# Mutating a minibinder against a DUF4248 protein

The target was a DUF4248 domain-containing protein from a Porphyromonadaceae bacterium.

Target sequence: MKNDELPFRIRAYAFTELAQLYFIGSTPLMATKALGRWIHSTPGLRNALLAAGWRPYMKILPPKVVECFVDHLGAP

Starting binder: GPPAFRVTLIIIRSPDGPAARAIDEDGRALYQSPESPEERRKVFEDNPRYRHLSPEERDALIVRTIERVLAILRRHEERFGWEVRVEVREE

Predicted starting complex, target first:
């Protein structure tokens, strides 16, 4: 298993950590802004996140919240 | 029928390396890569995760991110009827 290519797993992630997995080659600020815009723009995603216990500005995303991102955007 | 939500992925080929923007119909950037040499240094030099990468590895990361963004856009096109356009520019 290559160190830098560990498979993506559903687990808890910091929001910045997940954002940087989706947007490799970005600063943490760029990545979090982009992921935030995708929450806003992707139909149904915000409502699914809220139903799973997500709240705006949540720093640590539990596994069921992470699953919502994967269900709507695909795995990073 | 009613107009689809439109997003344009602009892929930029330049001597400074690959770059892209994904712009929605309101002009907002859903994604923007580093485009200038200064922005690229900030992304790669100021982040310990990327500081060790060669110029070629840095370009490859940007290309992979552009590909990831396009994949998400195509998924949205299929699932939500978004209108996705891809433009390539030489700069």
């Amino acid at each position: 298993m290559k160190n830098d290519e560990l498979p993506f797993r559903i687990r808890a992630y910091a929001f910045t950590e997940l954002a940087q997995l989706y947007f490799i080659g970005s600063t943490p600020l760029m990545a979090t802004k982009a992921l935030g815009r995708w929450i806003h723009s992707t139909p149904g995603l915000r409502n699914a996140l809220l139903a799973a216990g997500w709240r705006p500005y949540m720093k640590i995303l539990p596994p069921k919240v992470v699953e919502c991102f994967v269900d709507h955007l695909g795995a990073p | 029928g009613p107009p689809a939500f439109r997003v344009t992925l602009i892929i930029i080929r330049s001597p400074d390396g690959p770059a892209a923007r994904a712009i929605d119909e309101d002009g907002r950037a859903l994604y923007q890569s580093p485009e200038s040499p200064e922005e690229r240094r900030k992304v790669f030099e100021d982040n310990p995760r990327y500081r060790h990468l060669s110029p070629e590895e840095r370009d490859a990361l940007i290309v992979r991110t552009i590909e990831r963004v396009l994949a998400i856009l195509r998924r949205h096109e299929e699932r939500f009827g978004w209108e996705v356009r891809v433009e390539v520019r030489e700069e």

Every structure here, and every gain, loss or tie, was estimated by computation rather than measured.

## 1. L61M/T65M

In the binder's second helix, L61 rested against target I24, while T65 touched target F23 and hydrogen-bonded to I24's backbone. This candidate was predicted to be a weaker hit than the starting design. Both methionines made contact, but M65 had no hydroxyl to keep the hydrogen bond, a possible cause.

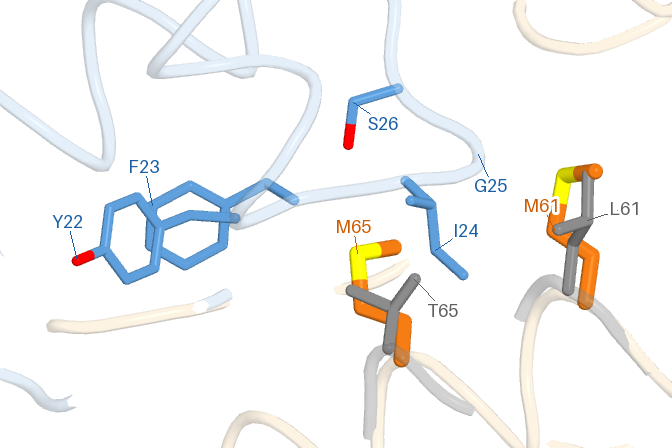
L61M/T65M near target F23, I24 and G25, with old side chains gray, new ones orange and target residues blue. In every panel, a dashed line is a polar contact in that particular model; the description keeps to bonds found in a majority of the models.

## 2. N47Q/H76W/F80Q

Binder loop residue N47 grazed target Q20. In the second helix, H76 touched target W38 and hydrogen-bonded to T42, while F80 lay against T42 and P43. The predicted outcome for target engagement was a loss. Q47 bonded to target S26's backbone and W76 reached L73, but the T42 hydrogen bond and F80's ring were gone, probably outweighing those additions.

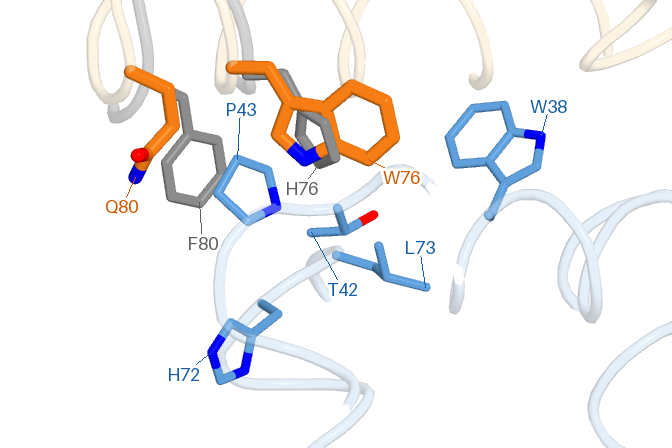
H76W/F80Q near target W38, T42, P43 and L73.

## 3. Y31W

Y31, on the binder's third strand, leaned against target F23. Carrying Y31W, the modelled complex appeared more stable, and this became the working design. Tryptophan kept F23 and also reached target A34, so its larger ring probably covered more nonpolar surface.

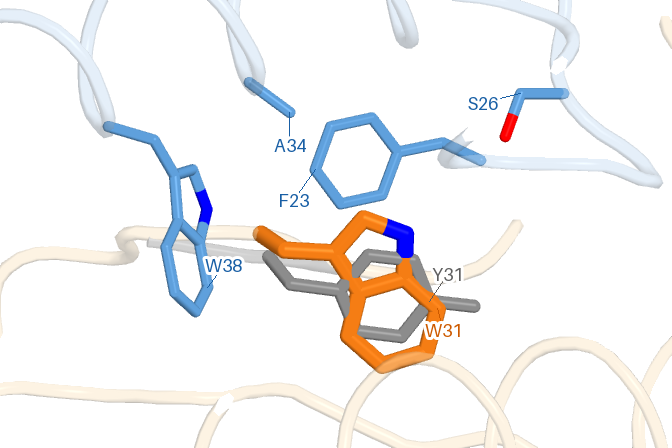
Y31W near target F23 and A34.

## 4. F80R

Binder F80 covered target T42 and P43. The predicted binding outcome, relative to the working design, was a large loss. Arginine hydrogen-bonded to target H72 and P43's backbone but left T42. Polar bonds apparently could not replace an aromatic ring here.

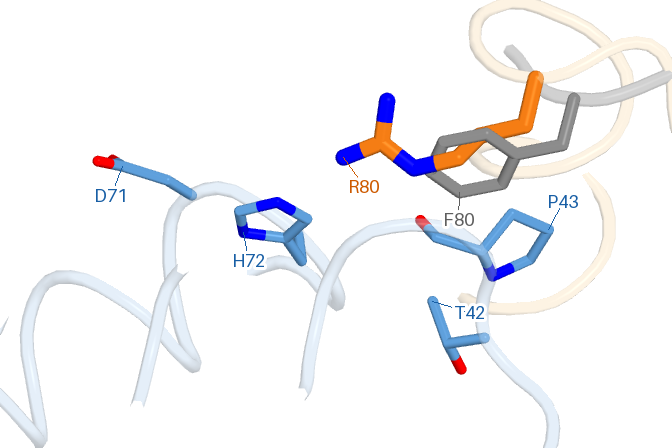
F80R near target T42, P43 and H72.

## 5. P34G/K42F

Binder loop residue P34 touched target M30, and K42, in the first helix, brushed T27. This variant's predicted grip was looser than before. G34 formed a backbone hydrogen bond with target G25, while F42 found no lasting partner. A more flexible loop or an exposed phenylalanine may have been the cost.

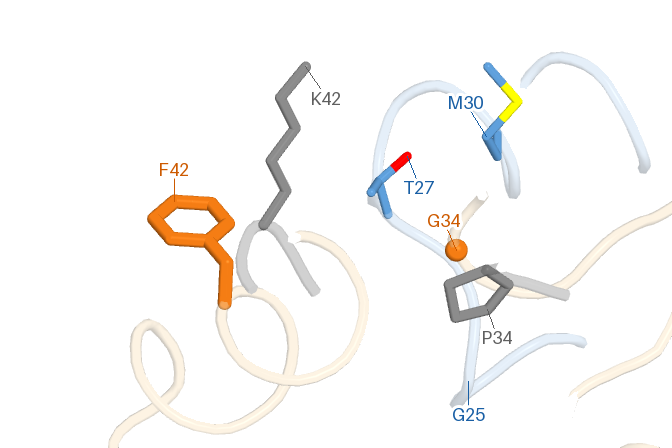
P34G/K42F near target G25, T27 and M30.

## 6. T65E/R79L

In the binder's second helix, T65 touched target I24 and hydrogen-bonded to its backbone, while R79 bonded to D71's backbone. The candidate was a far weaker predicted hit than the working design. It could not be placed reliably on the target, leaving no contacts to interpret. A charge beside nonpolar F23 and I24 may have hurt, as may removing the arginine.

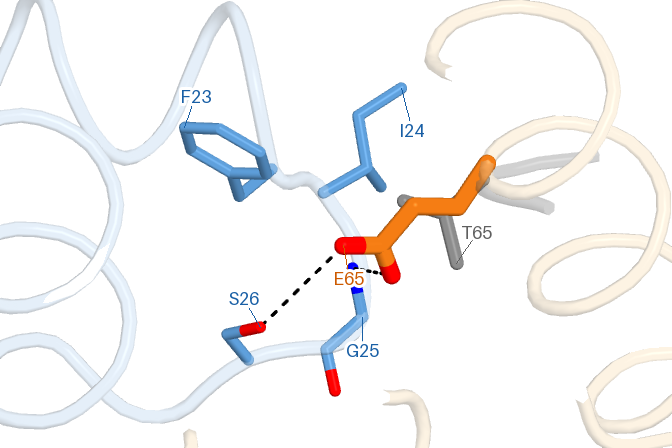
T65E near target F23 and I24.

## 7. W31F/V43G/H76N

Binder W31 touched target F23 and A34; V43, in the first helix, met G25 and S26; and H76 contacted W38, T42 and L73. Predicted engagement suffered a large loss. F31 kept only F23, while G43 and N76 hardly reached the target. Shrinking all three side chains probably removed too much packing.

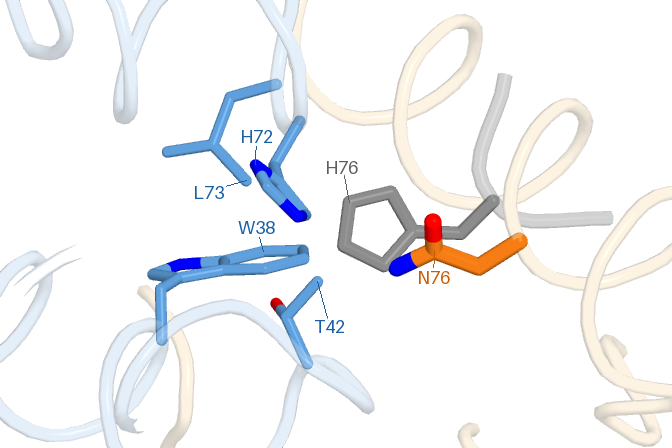
H76N near target W38, T42 and L73.

## 8. D46E/I72R

D46, in the binder's first helix, had no stable partner, while I72, in the second, touched target W38. With these mutations the modelled complex appeared more stable, and they entered the working design. E46 remained unengaged, but R72 lay against both Y22 and W38 of the target. Arginine suits aromatic neighbors, making it the likelier contributor, though it was not tested alone.

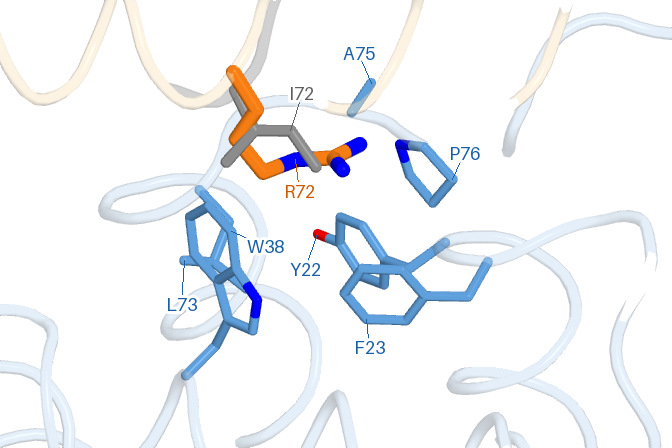
I72R near target Y22 and W38.

## 9. L30E/Y50M

Binder strand residue L30 lay against target W38 and hydrogen-bonded to it through its own backbone. Loop residue Y50 touched target G25 and bonded to its backbone. Against the working design, the computed binding outcome was a large loss. E30 kept the backbone bond, formed a salt bridge with target R37 and bonded to S41, but stopped covering W38. M50 only skimmed G25. The lost packing probably mattered more than the new polar contacts.

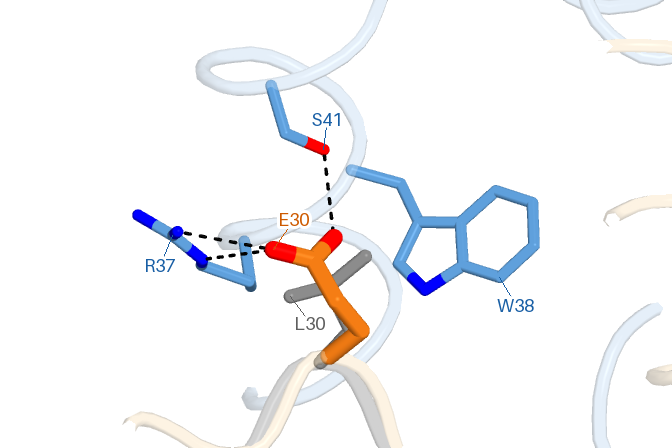
L30E near target R37, W38 and S41.

## 10. W31Y/S33T/P34A

Binder W31 touched target F23 and A34; in the following loop, S33 grazed target M30 and P34 rested on it. The variant's predicted grip was tighter, making it the working design.

The binder shifted position. Y31 kept F23 and hydrogen-bonded to target I24's backbone, T33 met G25, and binder A34 paired backbones with G25. Binder D24 and D26 formed salt bridges with target R37, while Y50 left G25. Replacing proline freed a backbone NH, but glycine had made the same bond in candidate 5, so the benefit probably came from the combination.

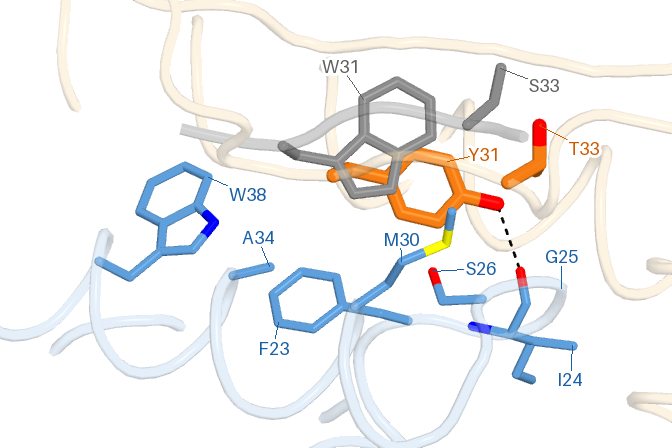
W31Y/S33T near target F23, I24 and G25.

## 11. D24N

D24, on the binder's second strand, formed a salt bridge with target R37. The candidate was a comparable predicted hit, so the working design stayed. N24 had no lasting contact and binder D26 also lost its bridge, while binder A29's backbone bonded to R37, perhaps compensating.

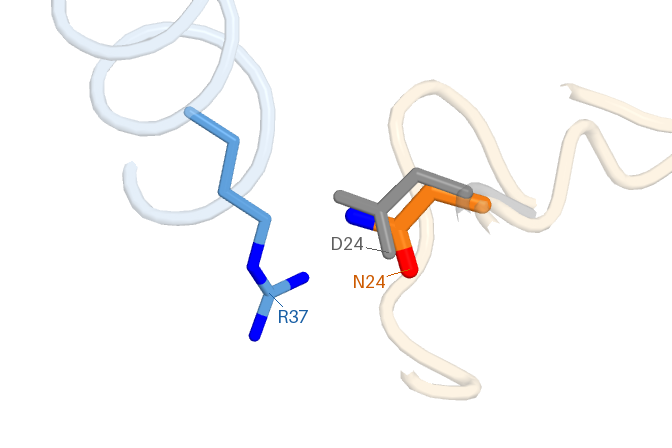
D24N near target R37.

## 12. D24S

Serine next replaced the same binder aspartate opposite target R37. Predicted engagement was essentially unchanged, and D24 was kept. Again both bridges vanished and the A29 bond appeared, suggesting that these charge pairs added little overall.

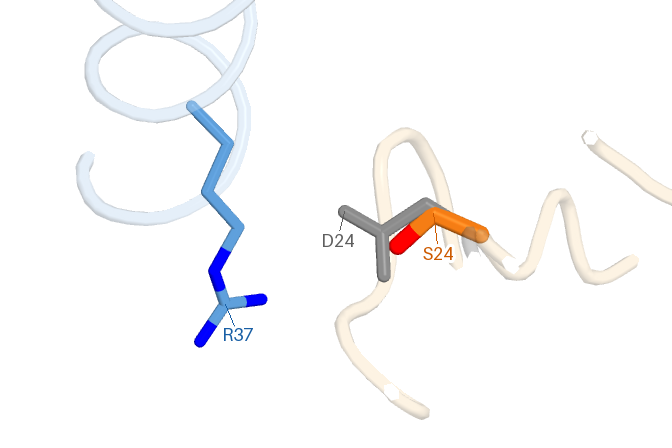
D24S near target R37.

## 13. F44L/R49K

F44, in the binder's first helix, covered target I24 and G25. Loop residue R49 touched target L21 and paired with E17, close to positively charged R11. The modelled complex appeared as stable as the working design, which stayed. L44 made only glancing contact and K49 kept just L21. Losing attraction to E17 may have been offset by escaping repulsion from R11.

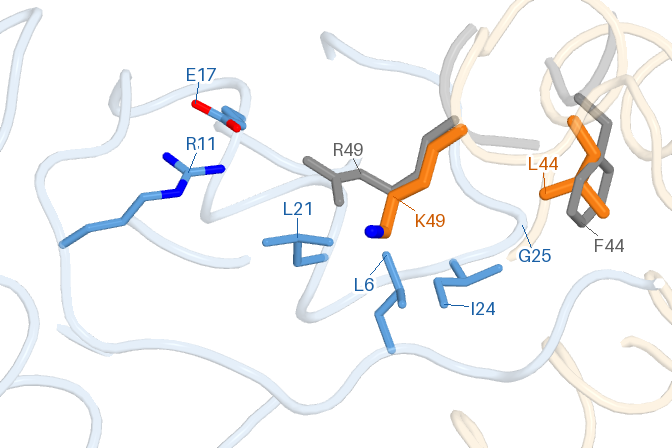
F44L/R49K near target R11, E17, L21, I24 and G25.

## 14. D24E/E35V

Binder D24 paired with target R37, and loop residue E35 brushed M30. The predicted binding outcome was a wash, and neither mutation was retained. E24 kept the bridge, lay along R37 and hydrogen-bonded to target S41; V35 remained marginal. Position 24 seemed tolerant, perhaps because water competes for its polar contacts.

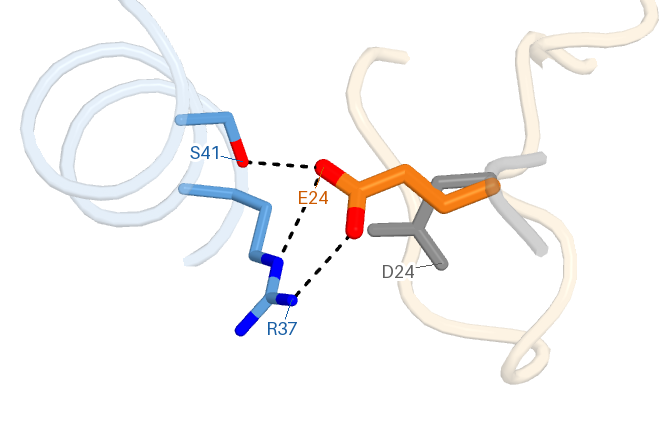
D24E near target R37 and S41.

## 15. Y50F/R64M/L73W

Binder Y50 touched target I24. In the second helix, R64 formed a salt bridge with target E5, and L73 met W38. The predicted grip was looser than before. F50 and W73 kept their partners, but M64 only grazed target N3. Losing the E5 bridge may have mattered, though tryptophan's bulk could also have been responsible.

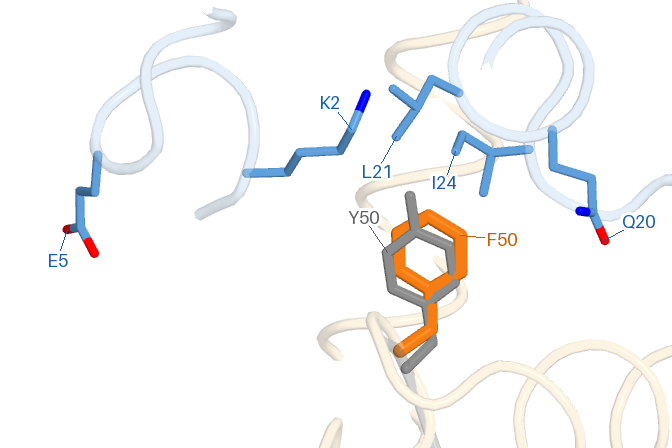
Y50F near target L21 and I24.

## 16. A34R/E35Q

Binder A34 paired backbones with target G25, while E35 skimmed M30. The candidate was predicted to be a comparable hit, leaving the working design unchanged. R34 kept the backbone bond and reached target T27 and M30, while Q35 had no stable contact. The added side-chain contact apparently brought little net benefit.

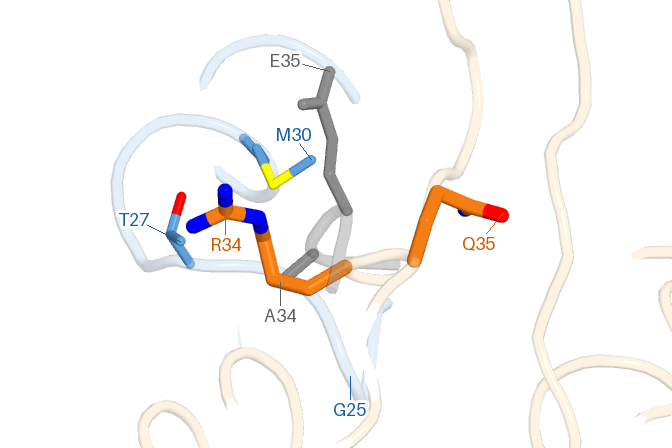
A34R/E35Q near target G25, T27 and M30.

## What this target wants from a binder

Candidate 10 was best overall, with much better predicted binding than the start and a confidently modelled interface. It carried S33T/P34A/D46E/I72R, with position 31 back at tyrosine.

Final binder: GPPAFRVTLIIIRSPDGPAARAIDEDGRALYQTAESPEERRKVFEENPRYRHLSPEERDALIVRTIERVLARLRRHEERFGWEVRVEVREE

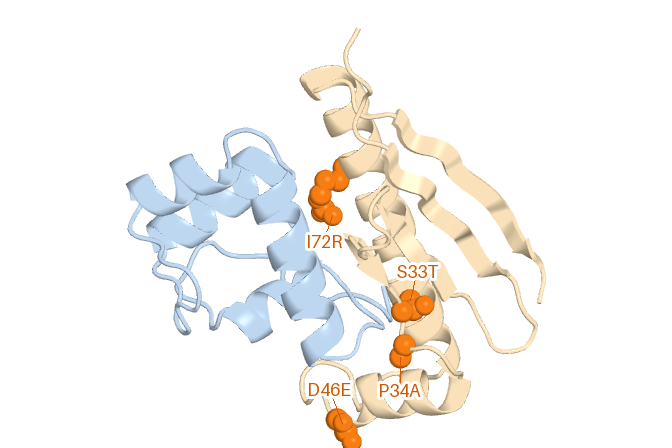
The final complex, with the target pale blue, the binder pale orange and side chains differing from the start as orange spheres.

The predictions favored nonpolar cover for target W38, supplied by binder L30, L73 and W82, with R72 spanning target Y22 and W38. At target T42 and P43 they favored hydrogen-bonding H76 and aromatic F80, the latter supported by a single mutation.

Along the target's F23–T27 loop, they favored tyrosine or tryptophan at binder position 31, threonine at 33 and 65, valine at 43, and alanine or arginine at 34, its backbone bonded to G25. Most of these preferences came from combined mutations and remain tentative.

Binder positions 24, 35, 44 and 49 tolerated the substitutions tried, and salt bridges to target R37 appeared optional. The predictions argued against trading packing for charge at binder positions 30 and 80, shrinking several interface side chains together, or giving up the hydrogen bonds of T65 and H76.